# Side chains at the interface of a minibinder and an NTF2 family protein

The starting design is an 83-residue helical minibinder, modelled against a nuclear transport factor 2 (NTF2) family protein from Actinomycetes, possibly one domain of a longer protein.

Target sequence: MPSSASKPSPGLTADDRAEISDLIAGYGVFQDRREFYRLAEVFTDDVVFEYPVGALNGLREFRAFLDKALFLDKGSDGWTAAQHMMHTTLVEEDGDEASGFIHVTAHHAVGSLPARPEQVYTITGTYRDQYVRTGAGWRISHRLFTPITIVGDRAALGMAY

Starting design: MERSTSEGLLRIRLLIRYGRTGDEAILREMRETFGPDDVDVKVDLFFLFMDVVSTPDPESRRRLLDKMAAKADEAAAEEARRR

Backbone model:
Amino acid sequence: MPSSASKPSPGLTADDRAEISDLIAGYGVFQDRREFYRLAEVFTDDVVFEYPVGALNGLREFRAFLDKALFLDKGSDGWTAAQHMMHTTLVEEDGDEASGFIHVTAHHAVGSLPARPEQVYTITGTYRDQYVRTGAGWRISHRLFTPITIVGDRAALGMAY
Amino acid sequence: MERSTSEGLLRIRLLIRYGRTGDEAILREMRETFGPDDVDVKVDLFFLFMDVVSTPDPESRRRLLDKMAAKADEAAAEEARRR
């Protein structure tokens, strides 16, 4: 038997943890596949997504942000591929809700695949999440993104400001 | 940059000052005075921040910040013509 230290919190069932795990994976997969309409399966309508110098308020604003961010400059093809990889994850009970901490890597490539190192822009960082129960299941209600590393040069890829 | 660009331009100029000085108090000011911005401005701030913090070489950073300032000035001039 695994130790009690490896077991889920008594306030979150194994099914709860599996559902939250699916939200975390869905965030990355739906964006990478450009299935933005499915972000409603991940976020509440009034989600707040924070980053160091700003915040996106609500799912509509977040989807508009992603639409532009993943297809930088309408005159370019944008990223050929993106990979939002959710790594080490800790989910804990927070009253009737839950909180999460996630290590994330977002790889982006332009041009032909498989990409060479000079075709790639990579951000690593963390998410600090709040999860809430809704009538349709668990959803992310708040996400704080903190970048840790940035590798690559958006200007050299033709995607800078 | 369209409606409400005056607030967005102010925040972009604060970010440029942060990049030039490294003064963390400016980031705190941006967070404390953060209000609703047009989504285009929010995208610009996100990526400009990433570009600024990932460009440690002083000459490259200066060129980046000068380019950001020129674009902000161009946007301000365009906004002024529309009013």
């Amino acid at each position: 038997m695994p130790s009690s230290a490896s077991k889920p919190s008594p306030g979150l069932t194994a099914d709860d943890r599996a559902e939250i795990s699916d939200l975390i994976a869905g965030y990355g997969v739906f964006q990478d596949r450009r299935e933005f309409y499915r972000l409603a399966e991940v976020f509440t309508d009034d989600v707040v997504f924070e980053y160091p110098v700003g915040a996106l308020n609500g799912l509509r604003e977040f989807r508009a942000f992603l639409d532009k961010a993943l297809f930088l400059d309408k005159g370019s093809d944008g990223w050929t591929a993106a990979q939002h990889m959710m790594h080490t994850t800790l989910v804990e009970e927070d009253g009737d809700e839950a909180s999460g901490f996630i290590h994330v890597t977002a790889h982006h490539a332009v041009g032909s695949l498989p990409a060479r190192p000079e075709q790639v822009y990579t951000i690593t960082g963390t998410y600090r999440d709040q999860y809430v129960r809704t009538g349709a299941g668990w959803r992310i209600s708040h996400r704080l993104f903190t970048p840790i590393t940035i590798v690559g040069d958006r200007a050299a890829l033709g995607m800078a400001y | 940059m369209e409606r409400s660009t005056s607030e967005g331009l102010l925040r972009i100029r604060l970010l440029i000052r942060y990049g030039r000085t490294g003064d963390e108090a400016i980031l705190r000011e941006m967070r404390e005075t953060f209000g609703p911005d047009d989504v285009d401005v929010k995208v610009d701030l996100f990526f400009l921040f990433m570009d600024v913090v990932s460009t440690p070489d002083p000459e490259s950073r200066r060129r980046l910040l000068d380019k950001m300032a020129a674009k902000a000035d161009e946007a301000a001039a365009e906004e002024a013509r529309r009013r």

The binder sits mainly on its helix 3. There, Phe46 meets the target's Tyr51, Phe65 and Phe145, while Asp40, Lys42 and Asp51 form salt bridges with target Lys68, Glu61 and Arg154, respectively. Helix 2 and the following loop cover target residues 53 to 55, and helix 4 reaches the target's terminal Tyr161.

All structures and binding effects described here are computed predictions, and none has been measured. Every mutation is in the binder, and each design is compared with the parent sequence, the best one up to that point.

## Helix 3 and its flanking contacts

The first design is Phe49→Ile + Asp51→Glu. Binder Phe49 rests against target Pro52 and Val53, and Asp51 pairs with target Arg154. The result is a large predicted loss. Ile49 keeps the same partners, but Glu51 gives up the salt bridge, hydrogen-bonds to target Tyr121 and lies near target Asp153. Trading an opposite charge for a like one is plausibly costly, although the smaller side chain at 49 may share the blame.

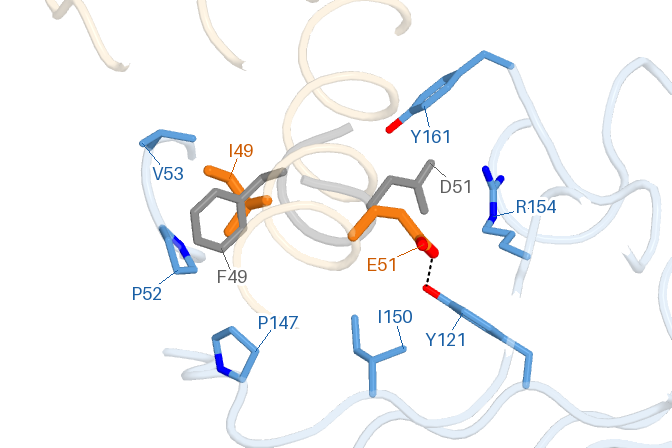
Asp51→Glu and Phe49→Ile near target Pro52, Val53, Tyr121 and Arg154, with old side chains gray, new ones orange and target residues blue. Only one of the repeated predictions is pictured each time, with dashes for its possible hydrogen bonds; the text goes by what most predictions agree on, which may be fewer bonds.

Phe34→Tyr + Phe46→Met alters a loop residue lying over target Gly54 and Ala55, and the ring that meets target Tyr51, Phe65 and Phe145. A loss is predicted. The pose shifts, Tyr34 adds a hydrogen bond to the target's Ala55 backbone, and Met46 trades target Phe145 for the target's Phe49 and Leu56. A flexible chain may fill this aromatic site less well than a ring, but the two effects cannot be separated.

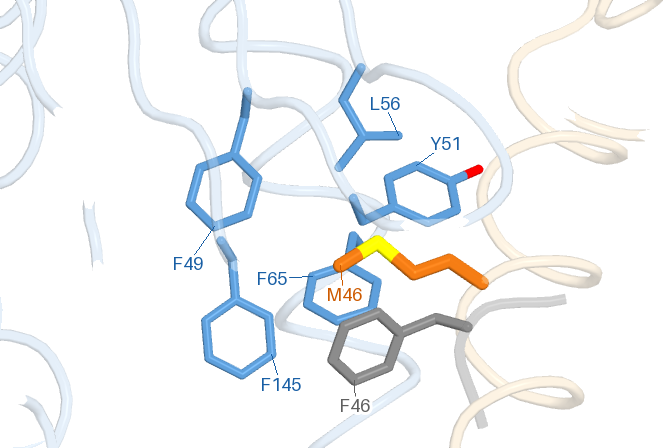
Phe46→Met among the target's Phe49, Tyr51, Leu56, Phe65 and Phe145.

Lys67→Ile replaces a helix 4 residue that hydrogen-bonds to the backbone of target Tyr161. Predicted binding is essentially unchanged. Ile67 makes no lasting contact with the target, which suggests that this peripheral hydrogen bond contributes little.

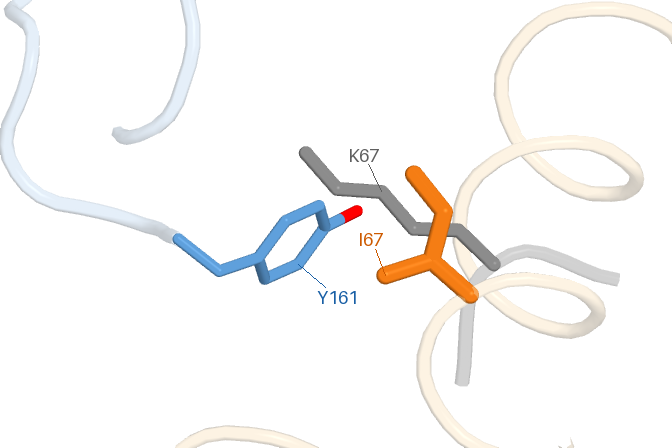
Lys67→Ile beside target Tyr161.

Phe34→Arg + Phe47→Ala removes two rings, the first over target Gly54 and Ala55 and the second against target Ala69 and Arg154. This brings a predicted gain, and the design becomes the parent sequence. Arg34 has no stable partner, while Ala47 sits against target Phe65 and Lys68. The binder shifts, bringing its Leu27 and Arg31 onto target Val53, though its Asp40 salt bridge is lost. Shedding bulk may let the helices settle more favorably, but neither mutation can be credited alone.

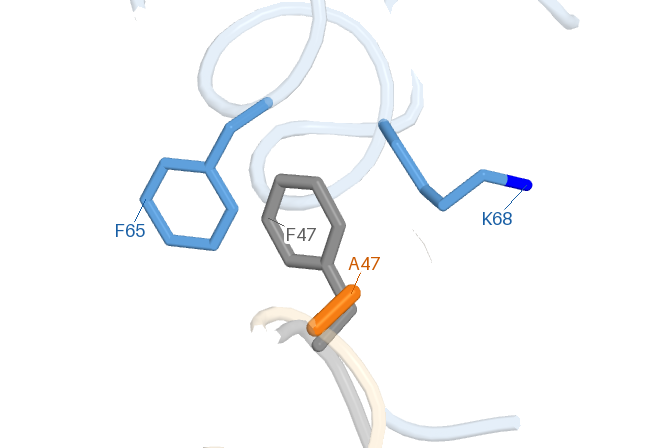
Phe47→Ala by target Phe65 and Lys68, with the old binder overlaid on the new pose.

## Contacts around target Tyr161, Glu61 and Val53

In Leu48→Tyr + Lys67→Leu, both original side chains touch target Tyr161. The pair gives a predicted loss. Tyr48 keeps that contact, whereas Leu67 and the neighboring binder Met68 lose it. Since isoleucine at 67 was tolerated in the starting design, the larger, more polar tyrosine is the likelier cause, though it is not tested alone.

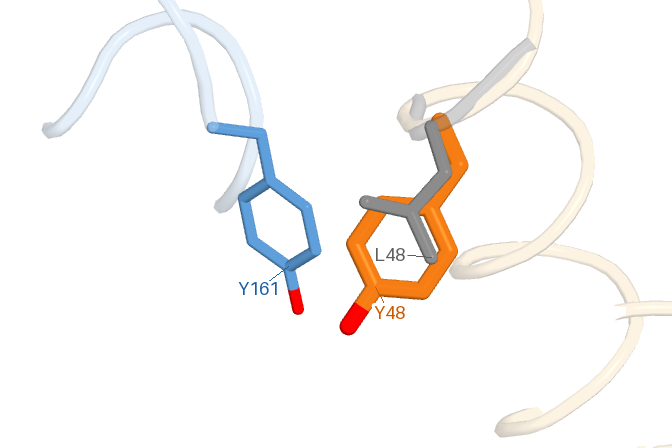
Leu48→Tyr next to target Tyr161.

Lys42→Val changes a residue that lies along target Leu56 and forms a salt bridge with target Glu61. The prediction is a loss. Val42 still touches both but cannot pair with the carboxylate. Lysine probably suits the site because it offers a hydrocarbon stem to the leucine and a positive tip to the glutamate.

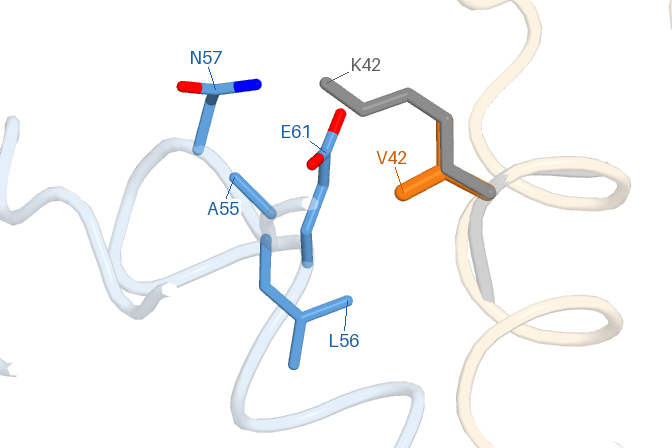
Lys42→Val near target Ala55, Leu56, Asn57 and Glu61.

Leu45→Phe enlarges a side chain that only grazes target Tyr51. The design is predicted to bind about as well as the parent sequence. Phe45 reaches target Val53, but small contacts are both made and broken elsewhere, and these may cancel out.

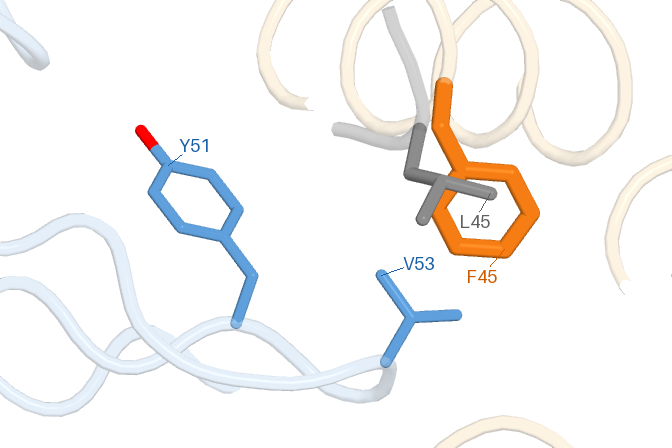
Leu45→Phe alongside target Tyr51 and Val53.

## The aromatic patch and the end of helix 3

Met50→Gln puts an amide where methionine contacts target Phe65 and Phe145. Predicted binding shows a loss. In a shifted pose, Gln50 hydrogen-bonds to target Tyr121 and lies against target Ile123 and Ile150, having left both phenylalanines. The new bond apparently does not repay the loss of a nonpolar side chain between those rings.

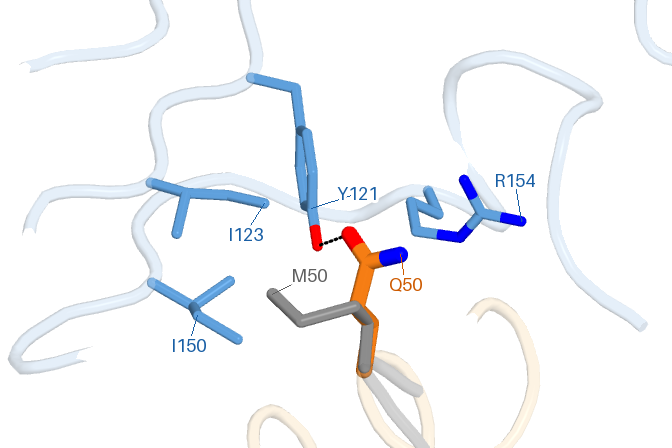
Met50→Gln near target Tyr121, Ile123, Ile150 and Arg154, with the old binder overlaid on the new pose.

Phe46→Tyr + Ser54→Asp comes next. Binder Phe46 is now surrounded by the target's Phe49, Tyr51, Leu56 and Phe65. Ser54 hydrogen-bonds to target Tyr121 and makes a backbone-to-backbone bond with target Arg154. The predicted loss is large. The pose moves, Tyr46 retains only target Tyr51 and Phe65, and Asp54 touches Tyr121 without either hydrogen bond. Both mutations add polar bulk where space may be limited, and either could be responsible.

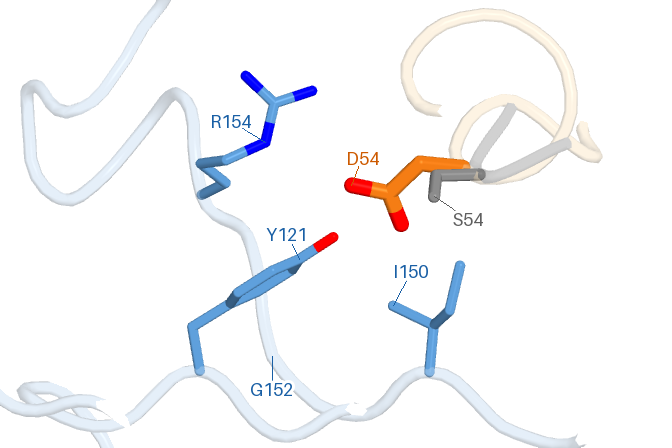
Ser54→Asp near target Tyr121, Ile150, Gly152 and Arg154, with the old binder overlaid on the new pose.

Val43→Met + Pro56→Lys changes a valine facing target Ala64, Phe65 and Lys68, and a loop proline against target Ile150 and Asp153. A large predicted loss follows. Met43 leaves target Ala64 and extends to Ala69 and Tyr161, Lys56 finds no regular partner, and the salt bridge between binder Asp44 and target Lys68 disappears. Crowding at 43, a less rigid loop, or both could account for this.

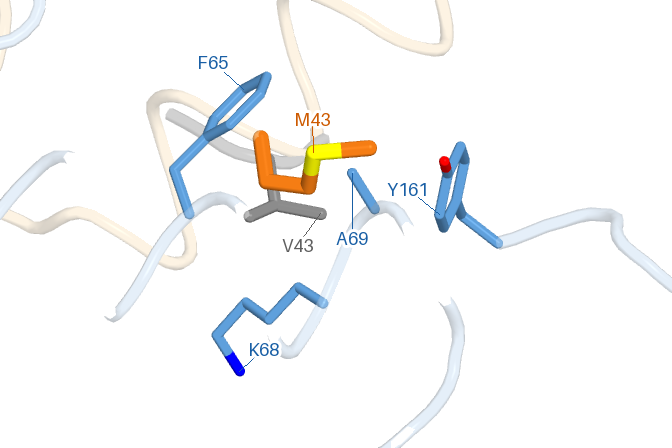
Val43→Met among target Phe65, Lys68, Ala69 and Tyr161, with the old binder overlaid on the new pose.

Ser54→Ile alters only the serine that bonds to target Tyr121 and the Arg154 backbone. On its own, it produces a large predicted loss. Ile54 touches target Tyr121, Ile123, Ile150 and Arg154, yet both hydrogen bonds are gone. Broader nonpolar contact seems a poor substitute for a small hydroxyl side chain that lets the two backbones meet.

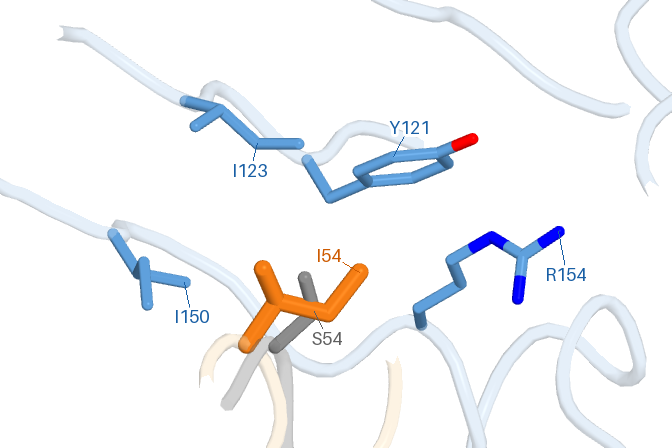
Ser54→Ile among target Tyr121, Ile123, Ile150 and Arg154.

## The middle of helix 3

Ala47→Ile adds bulk to a residue facing target Phe65 and Lys68. Neither gain nor loss is predicted. Ile47 also reaches target Ala69 and Tyr161, while binder Leu48 loses Tyr161 and Met50 loses Phe65. The position appears to have room for a medium aliphatic side chain without profiting from it, and the parent sequence keeps alanine.

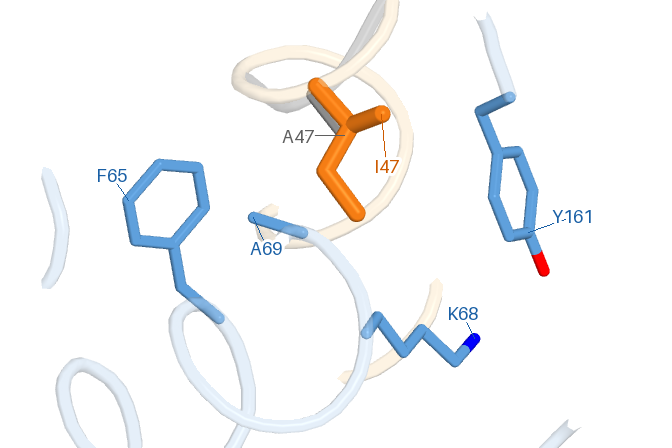
Ala47→Ile facing target Phe65, Lys68, Ala69 and Tyr161.

Phe46→Leu + Thr55→Ser shrinks both the ring amid the target's Phe49, Tyr51, Leu56 and Phe65 and a loop residue touching target Asp153 and Ala155. The outcome is a predicted loss. Leu46 holds only Tyr51 and Phe65, and Ser55 has no persistent contact. Reduced coverage of the target at either site is a reasonable explanation.

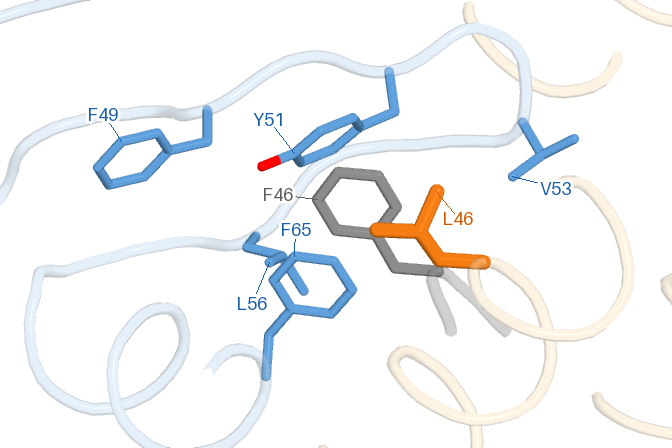
Phe46→Leu near the target's Phe49, Tyr51, Val53, Leu56 and Phe65.

Phe49→Tyr adds a hydroxyl to the binder ring lying on target Tyr51, Pro52 and Val53. It registers as a predicted loss. Tyr49 has the same partners, so the contacts do not explain the result. One possibility is that the hydroxyl sheds water without gaining a hydrogen bond.

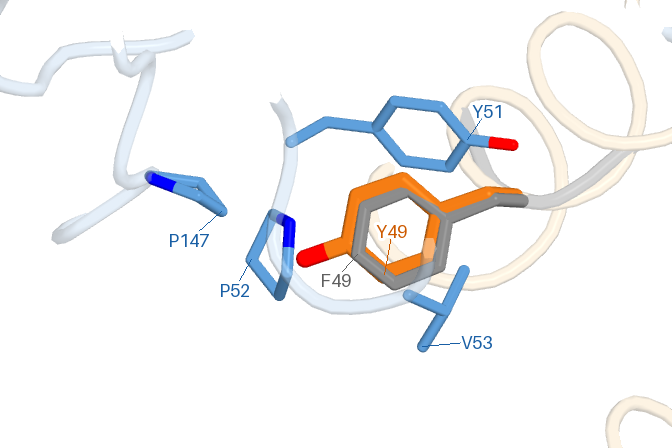
Binder Phe49→Tyr beside target Tyr51, Pro52, Val53 and Pro147.

## The target's C-terminal segment

Asp51→Ser replaces a residue that pairs with target Arg154, touches Ala160 and hydrogen-bonds to the Tyr161 backbone. The models predict a loss. Ser51 preserves the Ala160 and Tyr161 interactions but not the salt bridge. Glutamate also failed to make that bridge, so the site seems to need both the charge and the short reach of aspartate.

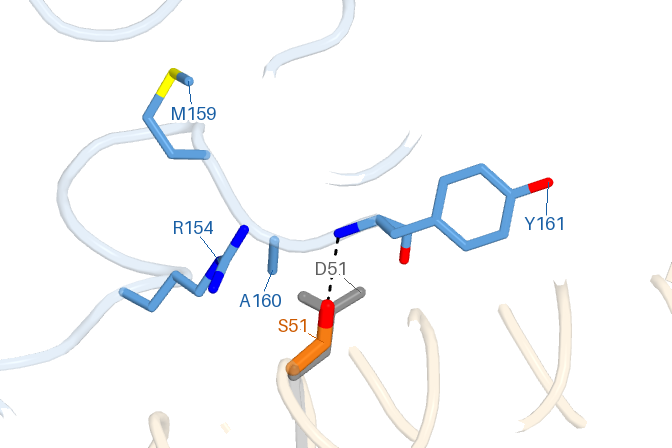
Asp51→Ser near target Arg154, Met159, Ala160 and Tyr161.

Val53→Phe enlarges a binder residue that just brushes target Ile150. The effect is a predicted loss. Phe53 spreads over target Pro147, Ile148 and Ile150, but the hydrogen bond from binder Ser54 to target Tyr121 breaks. The ring may win its surface by displacing a more valuable neighbor.

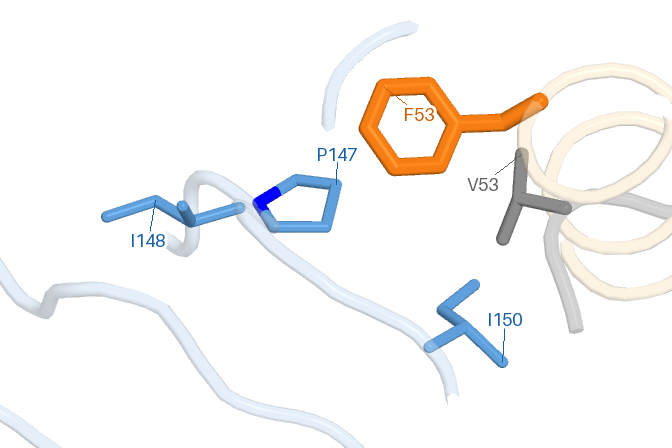
Binder Val53→Phe against target Pro147, Ile148 and Ile150.

Ser54→Asn + Lys67→Met changes the serine bonded to target Tyr121 and Arg154, and the lysine resting on target Tyr161. Together they give a large predicted loss. The pose shifts, Asn54 moves to target Ile150 and the Gly152 backbone, and Met67 has no consistent contact. Position 54 is the likelier cause, since all its replacements forfeit the same hydrogen bonds and isoleucine alone was enough for a large loss.

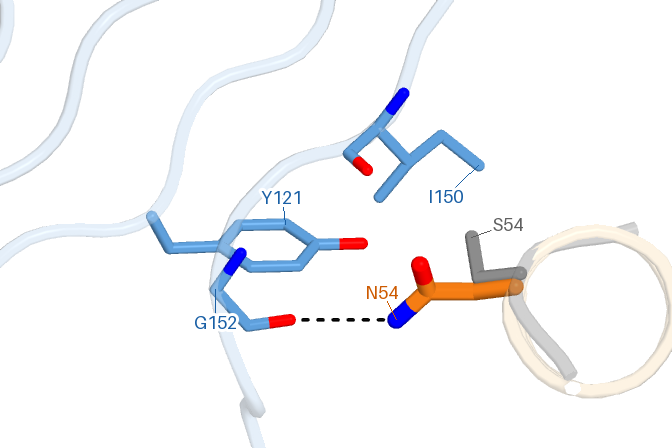
Ser54→Asn near target Tyr121, Ile150 and Gly152, with the old binder overlaid on the new pose.

## The face against the target helix

Val43→Ala trims the side chain that meets target Ala64, Phe65 and Lys68. A gain is predicted, and the mutation is carried forward. Ala43 keeps the same partners, while binder Arg31 and Lys42 gain hydrogen bonds to the backbones of target Pro52 and Ala55, respectively. Alanine favors helices and may allow a closer approach, a reading consistent with the loss in the design carrying methionine here.

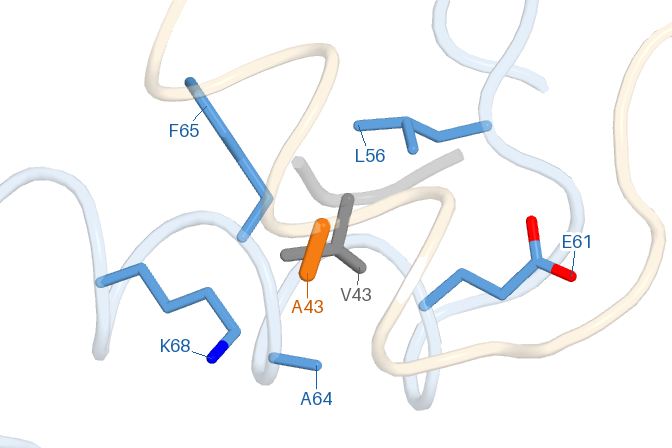
Val43→Ala near target Leu56, Glu61, Ala64, Phe65 and Lys68.

## What the target asks of a binder

The best design overall is Phe34→Arg + Val43→Ala + Phe47→Ala, a large predicted gain over the starting design, with a confidently modelled interface.

Final sequence: MERSTSEGLLRIRLLIRYGRTGDEAILREMRETRGPDDVDVKADLFALFMDVVSTPDPESRRRLLDKMAAKADEAAAEEARRR

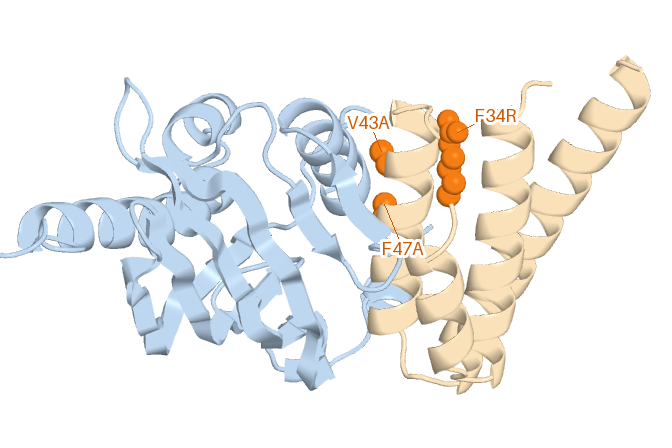
The final complex, with the target pale blue, the binder pale orange and the side chains that differ from the start as orange spheres.

The predictions favor a binder helix that presents small side chains to the target helix around Ala64, Phe65 and Lys68. Alanine is preferred at binder position 43, and alanine or isoleucine serves at 47. Beside these, the target's hydrophobic surface, including Tyr51, Pro52, Val53, Phe65 and Phe145, is best matched by binder Phe46, Phe49 and Met50. The case for Phe46 is less direct, because it was only replaced alongside other mutations.

The polar positions appear to need exact partners: binder Lys42 for target Glu61, Asp51 for target Arg154 and, above all, Ser54 for target Tyr121 and the Arg154 backbone. Positions 45 and 67 tolerate the single substitutions tried. The predictions argue against larger residues at 53 and 54, added polar groups at 49 and 50, and any mutation that buys nonpolar contact at the price of these charge pairs or the serine's hydrogen bonds.